Scientist: What stands out at this site is a lone acidic side chain near the end of the target's last helix, not far from a greasy patch and an exposed strand. The target is a PqqD family protein from Thomasclavelia, and the binder is a nanobody. Both chains are numbered sequentially, so the nanobody numbers follow no antibody scheme.
Target sequence: MKIKPGFIIRKLADNYVVVPVNNQNEFQGMIQLNQTGAFIWQQLEAGKNEDEILSLMLEKYEISLEKAKEDITLFIEKLRKDNLIDE
Starting nanobody: QVQLQESGGGLVQAGGSLRLSCAASGSTFNIVLSGWYRQAPGKEREFVAGIFIVGLTKYADSVKGRFTISRDNAKNTVYLQMNSLKPEDTAVYYCAVAKGAPGGISIVRVDEYDYWGQGTQVTVSS

Here is the predicted structure of the unmutated complex.
């Protein structure tokens, strides 16, 4: 699975904002991400699967297995609902 | 809970200008999108313009080049400058806002709003 192309991510204060690049996709909106959300986003842009992202999150953050799985699952569900991911 | 109050509507001749204001009060801390819709008699409500907190703007094709949306960060107020008005612009104009969702990801679409004002009439005579 992979994030659809045509987005740019920028840091804004303590969070991240993802916006469409002009004329490169049909999304009409804005996406806000926290630090772990931005990490998951970037791994999905690189085409990582859920198990790979889980392993990387556990290496990078002081986060429990249960919380990391939940965060990844909910993140991907929101992307599917908004048609932002290619499977 | 957010309350929205529009002002600045009225009667204007074709070719004229009006500036609408929308002041937000209440729990405004996480408003990330503000916009304007309009509804003419017998027609469906339609999107006019939206502005995200990051400054990104979107416009309906029918108003591009004539209308400008802007925001005053300090006053929690959004504006719609309407120039070169046409009789077809006659409608009730509604302000709307959307809040960001909590959590790791919040997806905010330009056409999805949580809170709405009561509307202000704009009438453009020929």
């Amino acid at each position: 699975m992979k994030i659809k192309p045509g987005f740019i991510i920028r840091k804004l204060a303590d969070n991240y904002v993802v916006v469409p690049v002009n004329n490169q996709n049909e999304f009409q909106g804005m996406i806000q991400l926290n630090q772990t959300g931005a990490f998951i986003w970037q791994q999905l842009e690189a085409g990582k699967n859920e198990d790979e992202i889980l392993s990387l999150m556990l290496e990078k953050y002081e986060i429990s297995l249960e919380k990391a799985k939940e965060d990844i699952t909910l993140f991907i569900e929101k992307l599917r609902k908004d048609n932002l991911i290619d499977e | 809970q957010v309350q929205l109050q529009e002002s600045g509507g009225g009667l204007v001749q074709a070719g004229g200008s009006l500036r609408l204001s929308c002041a937000a009060s209440g729990s405004t801390f996480n408003i990330v999108l503000s916009g304007w819709y309009r509804q003419a008699p017998g027609k469906e409500r339609e999107f006019v313009a939206g502005i995200f907190i990051v400054g990104l703007t979107k416009y309906a094709d029918s108003v591009k080049g004539r209308f400008t949306i802007s925001r005053d960060n300090a006053k929690n107020t959004v504006y719609l400058q309407m120039n070169s008005l046409k009789p077809e612009d006659t409608a009730v104009y509604y302000c709307a806002v959307a809040k960001g969702a909590p959590g790791g990801i919040s997806i905010v679409r330009v056409d999805e709003y949580d809170y709405w004002g009561q509307g202000t009439q704009v009438t453009v005579s020929s």
The acid is the target's D82. What faces it, and how far can I trust the picture?

Colleague: The binder's R109, in CDR3, forms a salt bridge with D82. Around it, CDR3 runs along the target's strand from Q28 to N34, pairing backbone to backbone, while CDR2 covers G29, M30 and their neighbours. Structures and outcomes alike are computational predictions, judged at the modelled interface; nothing here is measured. The starting design is the first current lead.

Scientist: Take CDR2 first. What does F52P do, swapping an aromatic ring for proline?

Colleague: The F52P mutant is expected to be a much weaker binder, so the starting design remains the current lead. F52 lies against the target's G29 and M30. With P52, the model gives no placement reliable enough to read contacts from. The likely reason is the loss of a large aromatic surface, though the contacts can't confirm it.

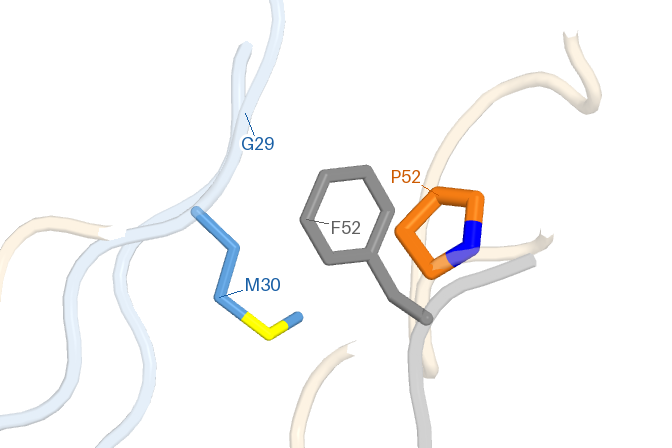
Close-up of F52P, with the old side chain in gray, the new one in orange, and the target's G29 and M30 in blue. These views use one predicted model apiece and draw its polar contacts as dashes; a bond that most other predictions lack is treated as absent in the text.

Scientist: Now the residue facing D82. R109Q, in CDR3, keeps a polar side chain but drops the charge. How does it fare?

Colleague: Predicted affinity is far lower, and the current lead stays. R109 touches the target's F27, bridges to D82 through opposite charges, and hydrogen-bonds to D82's backbone. Q109 keeps only the F27 contact. Nearby, the binder's I105 also loses its backbone hydrogen bond to K78. Glutamine is neutral, so it can't replace the salt bridge, which probably accounts for much of the drop.

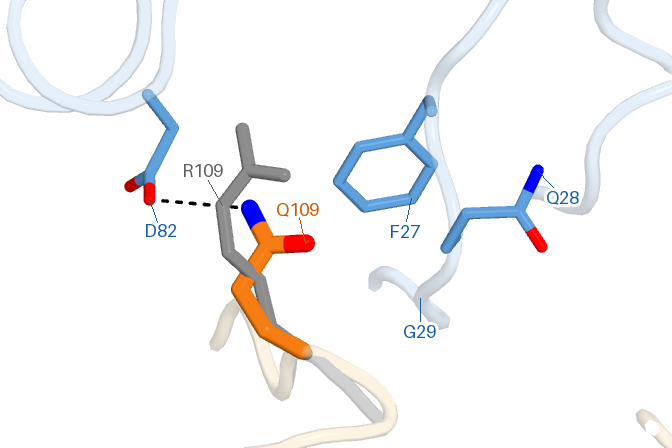
Close-up of R109Q, showing the target's F27, Q28, G29 and D82.

Scientist: Further back in CDR3 there is a glycine. What happens with G104D?

Colleague: The modelled interaction gets stronger, and the G104D mutant becomes the current lead. G104 has only a backbone pairing with the target's N34. D104 keeps that pairing, adds a side-chain hydrogen bond to N34, and rests against N34 and T36. It also puts a negative charge close to the target's D71, which should be unfavourable. The inference is that a polar side chain, where there was none, gains more than that repulsion costs. The binder's V32 and I53 also pick up contact with M30, and G103 gains a backbone hydrogen bond to N34.

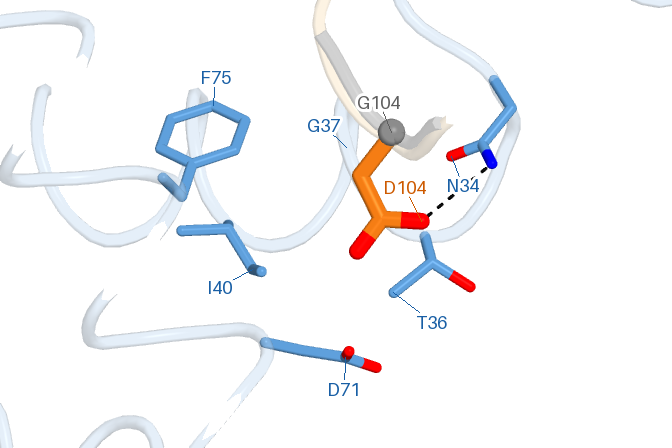
Close-up of G104D, with the target's N34, T36, G37, I40, D71 and F75.

Scientist: With D104 in place, what about its neighbour, G103S?

Colleague: Predicted binding is reduced, so the lead with D104 is kept. G103 offers the target's N34 a backbone hydrogen bond. In the mutant that bond is gone, and S103 makes only marginal contact with N34 and K78. The small polar side chain seems not to repay the lost bond.

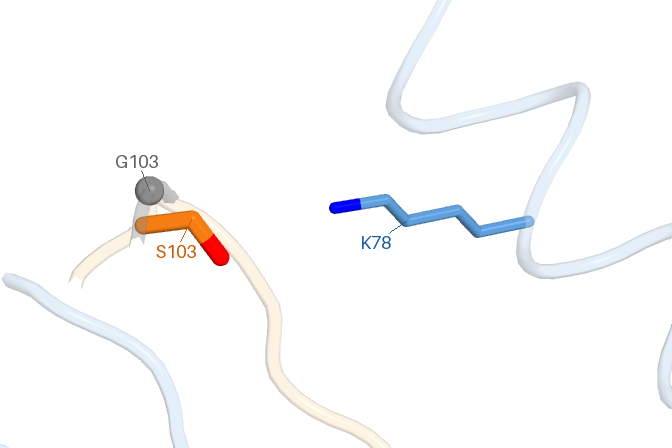
Close-up of G103S, with the target's K78.

Scientist: Back to CDR2. L56V removes just a little bulk. Does that matter?

Colleague: It does: the L56V mutant is predicted to be a weaker binder, and the current lead is unchanged. L56 has only light contact with the target's V19 and G29, and V56 has no lasting contact at all. Valine is shorter than leucine, so it may simply fall short of the surface.

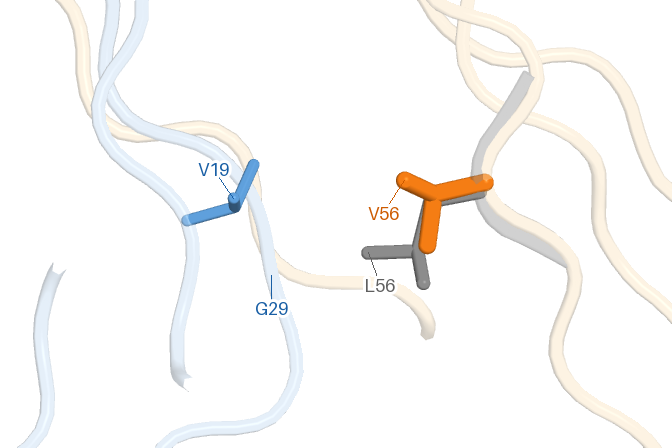
Close-up of L56V, with the target's V19 and G29.

Scientist: In the middle of CDR3, I107Y brings in a ring and a hydroxyl. Where does that land?

Colleague: Well below the current lead, which stays: the modelled interaction is much weaker. I107 nestles among the target's F27, I31, K78 and D82. Y107 actually reaches more residues, touching I31, L33, F75, K78, L79 and D82, with a hydrogen bond to D82. But the whole binder shifts. V32 and I53 lose M30 and F52 loses G29, while F52 gains Q32, V54 gains L12 and L56 gains V17. Tyrosine is probably too large to enter without moving the rest, so a longer contact list doesn't mean better predicted binding.

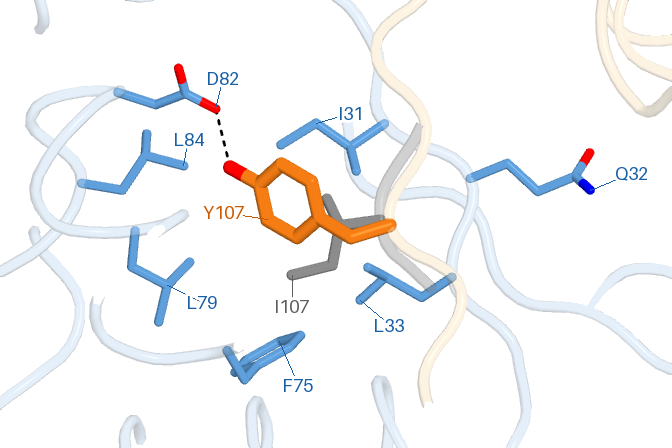
Close-up of I107Y, the old binder laid onto the new pose, with the target's I31, Q32, L33, F75, L79, D82 and L84.

Scientist: F52 once more, this time F52M, which stays hydrophobic but loses the ring. Is it closer?

Colleague: No, predicted affinity falls a long way here too, and the current lead holds. M52 still meets the target's G29 and M30, just as F52 does. The binder's K58 gains contact with Q28, while V54 loses M30. Those changes are too small to explain so large a drop. The missing aromatic ring is one possible cause, but the contacts don't prove it.

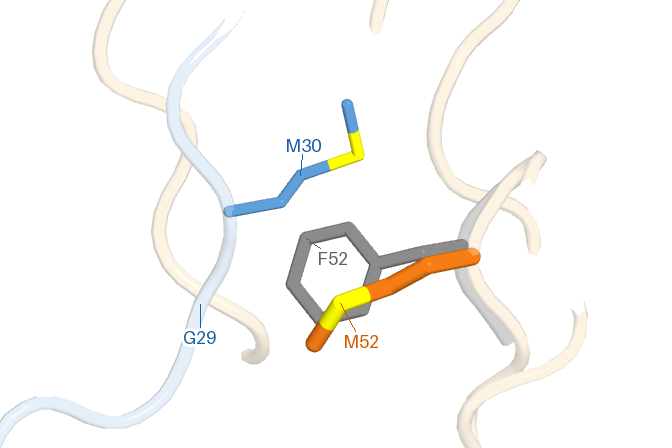
Close-up of F52M, with the target's G29 and M30.

Scientist: Back to position 104. D104I trades the acid for a greasy side chain. What is the effect?

Colleague: Predicted binding is essentially unchanged, so D104 is retained in the current lead. D104 pairs with the target's N34 through backbone and side chain, and touches T36. I104 gives up the N34 bonds and sits against T36, G37, I40, D71 and F75 instead. Elsewhere, I105 loses its backbone bond to K78, and R109 loses F27. New hydrophobic contact and relief from the charge near D71 may roughly balance those losses.

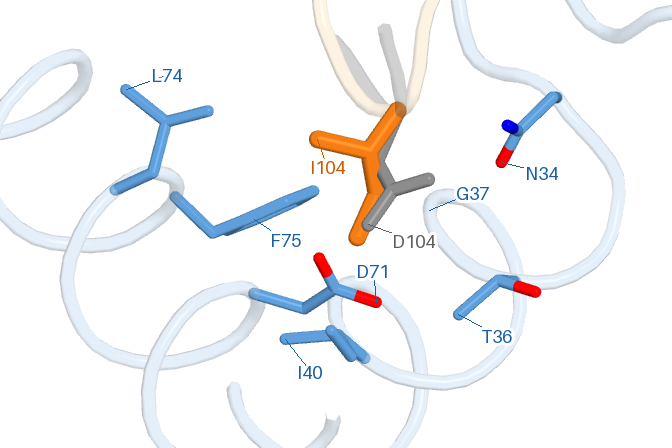
Close-up of D104I, with the target's N34, T36, G37, I40, D71, L74 and F75.

Scientist: At the far end of the CDR3 strand, V110A only trims the side chain. Does the model notice?

Colleague: Yes, the V110A mutant is expected to bind less well, and the current lead stands. Both V110 and A110 pair backbone to backbone with the target's Q28, and both touch its side chain. The listed contacts are therefore the same and don't explain the result. Alanine's smaller hydrophobic surface is a reasonable guess.

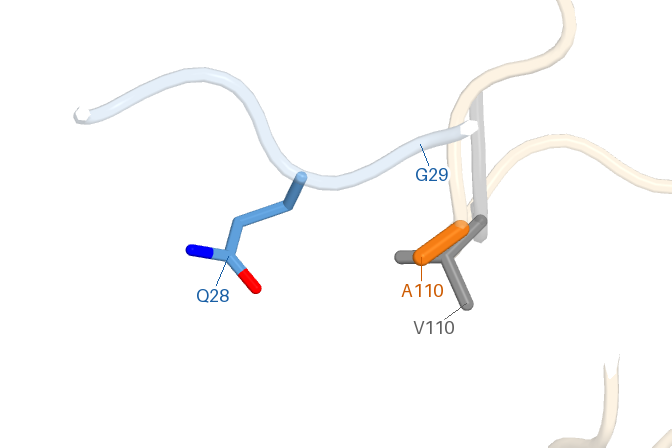
Close-up of V110A, with the target's Q28 and G29.

Scientist: I105 is in CDR3 as well. I105E puts a negative charge there, with the target's K78 nearby. What comes of it?

Colleague: A large loss in predicted affinity, with no change of lead. I105 is buried among the target's I31, L33, F75, K78 and L79, and its backbone bonds to K78. E105 loses all of that, keeping only a backbone hydrogen bond to N34. The binder shifts: F52 trades G29 for V19, I53 and V54 lose M30, and A101 and S106 form new backbone bonds to Q32 and N34. A charged side chain is a poor match for a mostly greasy pocket, and the nearby lysine evidently doesn't rescue it.

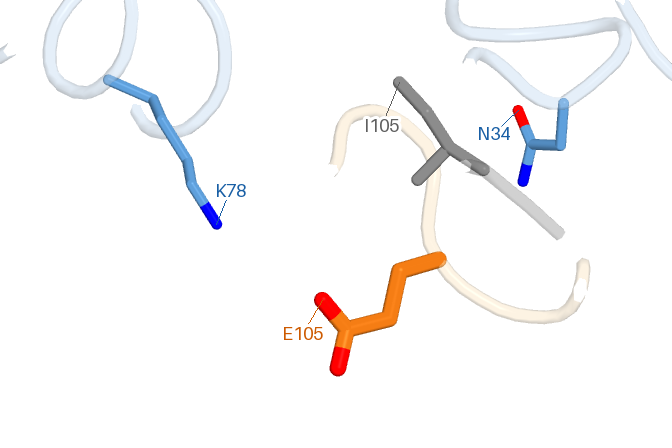
Close-up of I105E, the old binder laid onto the new pose, with the target's N34 and K78.

Scientist: R109 has been tried as glutamine. What about R109I, with no polarity at all?

Colleague: Predicted binding is again greatly reduced, and R109 stays in the current lead. R109 touches the target's F27 and forms the salt bridge with D82. I109 keeps F27 and loses the bridge. As with glutamine, contact with F27 survives while the charge pairing goes, which points to the positive charge as the part that matters.

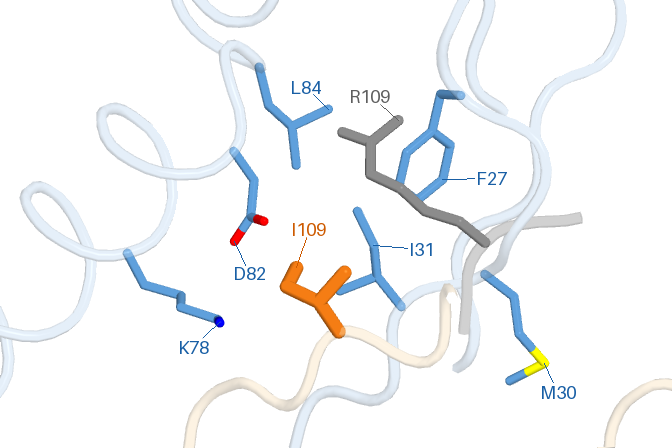
Close-up of R109I, the old binder laid onto the new pose, with the target's F27, M30, I31, K78, D82 and L84.

Scientist: And F52N, a small polar residue in CDR2?

Colleague: The F52N mutant is predicted to be a much weaker binder, so the lead doesn't move. F52 covers the target's G29 and M30; N52 reaches only M30, and the binder's V54 loses its own contact with M30. A small polar side chain likely covers this hydrophobic spot less well than a ring.

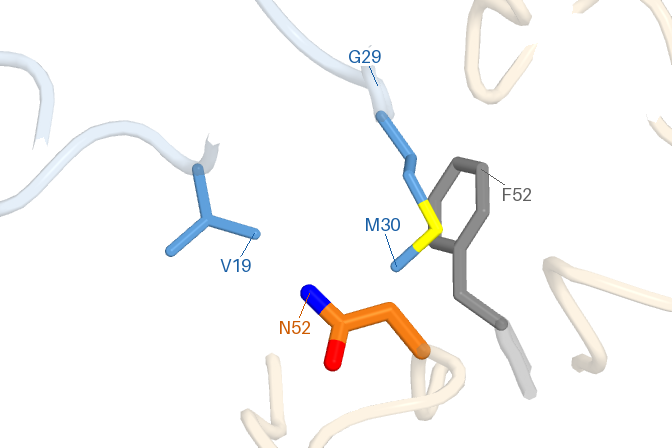
Close-up of F52N, with the target's V19, G29 and M30.

Scientist: At the edge of CDR2, K58Y replaces a lysine with an aromatic that still carries a hydroxyl. What does the model say?

Colleague: It is expected to be a stronger binder, and the K58Y mutant becomes the current lead, now carrying both D104 and Y58. K58 makes one hydrogen bond to the target's Q28. Y58 lies against Q28 and hydrogen-bonds through its side chain to the backbone of G29. Tyrosine probably helps by offering both a broad surface and a polar group.

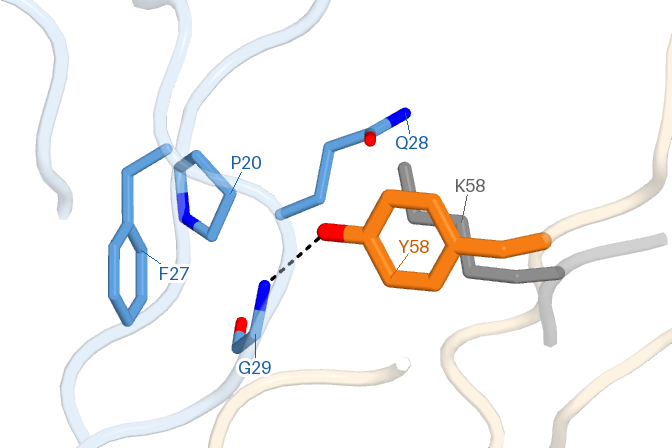
Close-up of K58Y, with the target's P20, F27, Q28 and G29.

Scientist: With that lead, I107L is nearly a like-for-like change in CDR3. Is it neutral?

Colleague: Not quite: predicted affinity is lower, and I107 stays in the current lead. L107 keeps the target's F27, I31, K78 and D82 and adds L84. The losses are next door. I105 drops its backbone bond to K78, and R109 loses both F27 and its hydrogen bond to D82's backbone. Leucine has the same size as isoleucine but a different shape, and that may be enough to disturb its neighbours.

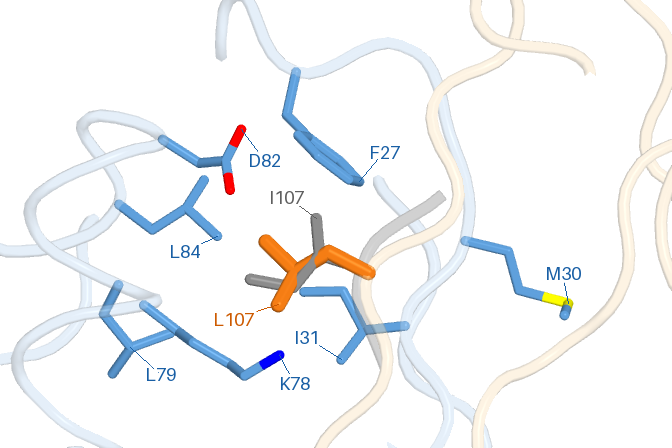
Close-up of I107L, with the target's F27, M30, I31, K78, L79, D82 and L84.

Scientist: F52N can also be asked of this newer lead, with Y58 alongside. Does the setting change the answer?

Colleague: It doesn't; the modelled interaction is much weaker here as well, and the lead is kept. This time N52 hydrogen-bonds to the backbone of the target's G29 and still touches M30. The binder's L33 gains G29, while V54 loses M30. Even with a new hydrogen bond, asparagine doesn't make up for phenylalanine, perhaps because it buries much less hydrophobic surface.

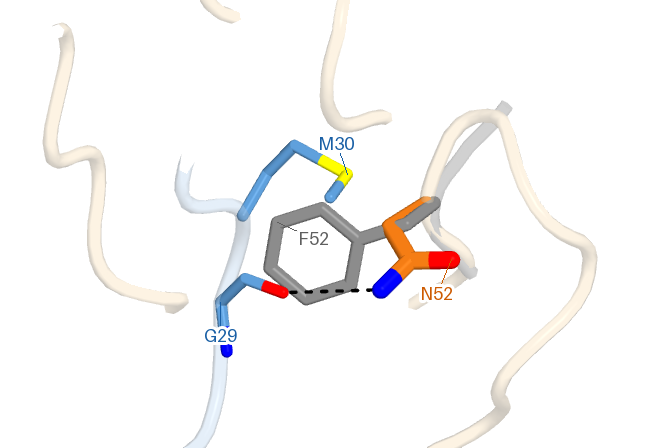
Close-up of F52N in the lead carrying Y58, with the target's G29 and M30.

Scientist: Position 104 again, with D104M, long and flexible. How does that compare?

Colleague: It comes out level with the current lead in predicted binding, so D104 remains. M104 keeps the backbone pairing with the target's N34 and the contact with N34 and T36. It loses the side-chain hydrogen bond to N34 but adds D71 and F75. As with isoleucine, hydrophobic contact seems to stand in for the acid's polar one.

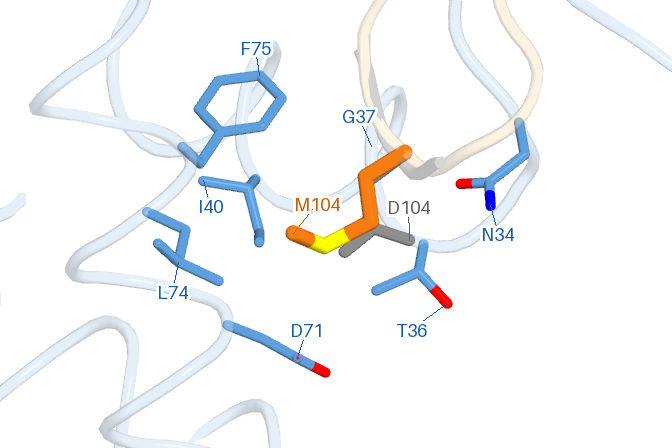
Close-up of D104M, with the target's N34, T36, G37, I40, D71, L74 and F75.

Scientist: What if the tyrosine in CDR2 is replaced, as in Y58I?

Colleague: The Y58I mutant is predicted to bind more weakly, and Y58 stays in the current lead. Y58 touches the target's Q28 and hydrogen-bonds to G29's backbone. I58 keeps Q28 but has no polar group to make that bond, which is the likely cost.

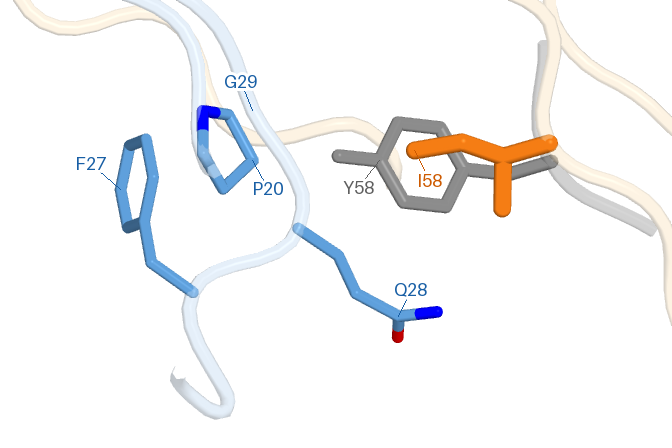
Close-up of Y58I, with the target's P20, F27, Q28 and G29.

Scientist: I105 has been tried with a negative charge. What about the opposite one, I105R?

Colleague: That is also expected to be a far weaker binder, and the lead is unchanged. In this lead I105 sits against the target's I31, L33, F75 and K78, with its backbone bonded to K78. For R105 the model has no dependable placement, so there are no contacts to compare. Since both charges do badly, the simplest inference is that this greasy pocket disfavours charge of either sign.

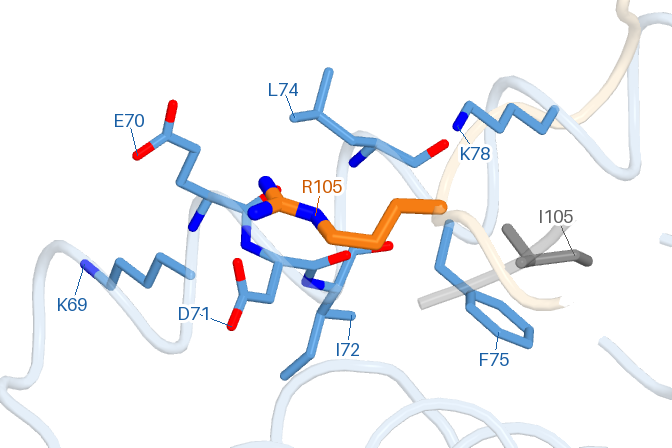
Close-up of I105R, the variant laid onto the earlier design's pose, with the target's K69, E70, D71, I72, L74, F75 and K78.

Scientist: L56 has been tried smaller. What about much larger, with L56W?

Colleague: Predicted binding is reduced, so L56 is retained. L56 rests on the target's V19, while W56 spreads over V17, V19 and M30. Around it, V54 loses V17 and Y58 loses its hydrogen bond to G29's backbone. I105 gains W41, and the binder's E112 comes close to D82, acid near acid. The bulk of tryptophan probably displaces useful neighbours.

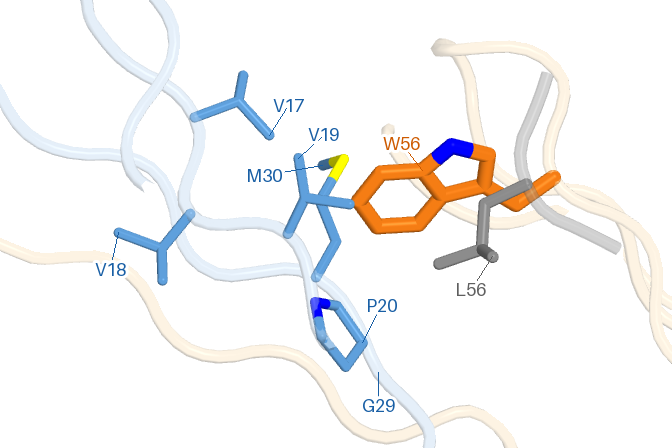
Close-up of L56W, with the target's V17, V18, V19, P20, G29 and M30.

Scientist: So which design stands at the end, and how does it compare with the start?

Colleague: The lead carrying G104D and K58Y is the overall best. It is predicted to be a much stronger binder than the starting design, and its modelled interface is confident. Whether it binds in reality is unknown.
Final nanobody: QVQLQESGGGLVQAGGSLRLSCAASGSTFNIVLSGWYRQAPGKEREFVAGIFIVGLTYYADSVKGRFTISRDNAKNTVYLQMNSLKPEDTAVYYCAVAKGAPGDISIVRVDEYDYWGQGTQVTVSS

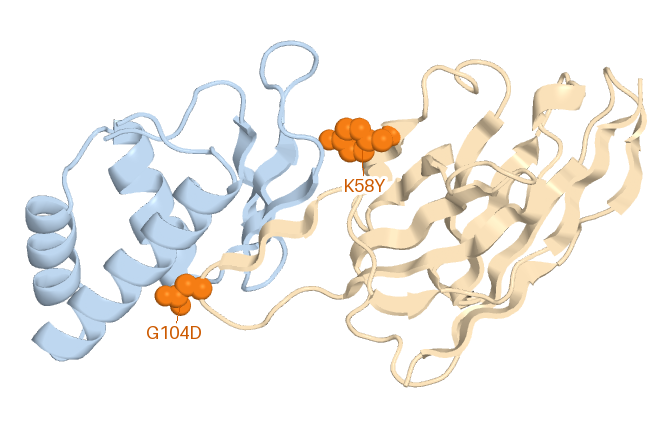
The whole final complex, with the target in pale blue, the binder in pale orange, and the side chains that differ from the start as orange spheres.

Scientist: Then what does this target want from a binder?

Colleague: The predictions favor a CDR3 that pairs along the target's strand from Q28 to N34, with three side chains anchoring it. Position 105 wants a hydrophobic residue for the pocket around I31, L33, F75 and K78; both charges tried there fail badly. Position 107 wants isoleucine: leucine is worse and tyrosine much worse, even though each reaches an extra residue or more. Position 109 wants a positive charge for D82, since neutral glutamine and isoleucine both lose the salt bridge and rank far lower.

At 104, a side chain that reaches the target beats glycine, but its chemistry is open: aspartate, isoleucine and methionine come out about level. At 103, glycine is preferred to serine, and at 110 valine is preferred to alanine, though the contacts don't show why for 110.

In CDR2, position 52 favors phenylalanine over G29 and M30. Proline, methionine and asparagine all fall far behind, which hints at a need for an aromatic ring, though no other aromatic was tried. Position 56 suits leucine, with valine and tryptophan both worse. Position 58 suits tyrosine, which combines contact with Q28 and a hydrogen bond to G29's backbone; lysine and isoleucine each offer less.

What to avoid, on these predictions, is charge in the greasy pocket, losing the positive charge opposite D82, and extra bulk that shifts the pose or costs neighbours their contacts. More contacts alone are no guide: Y107 and W56 both gain some and still rank lower.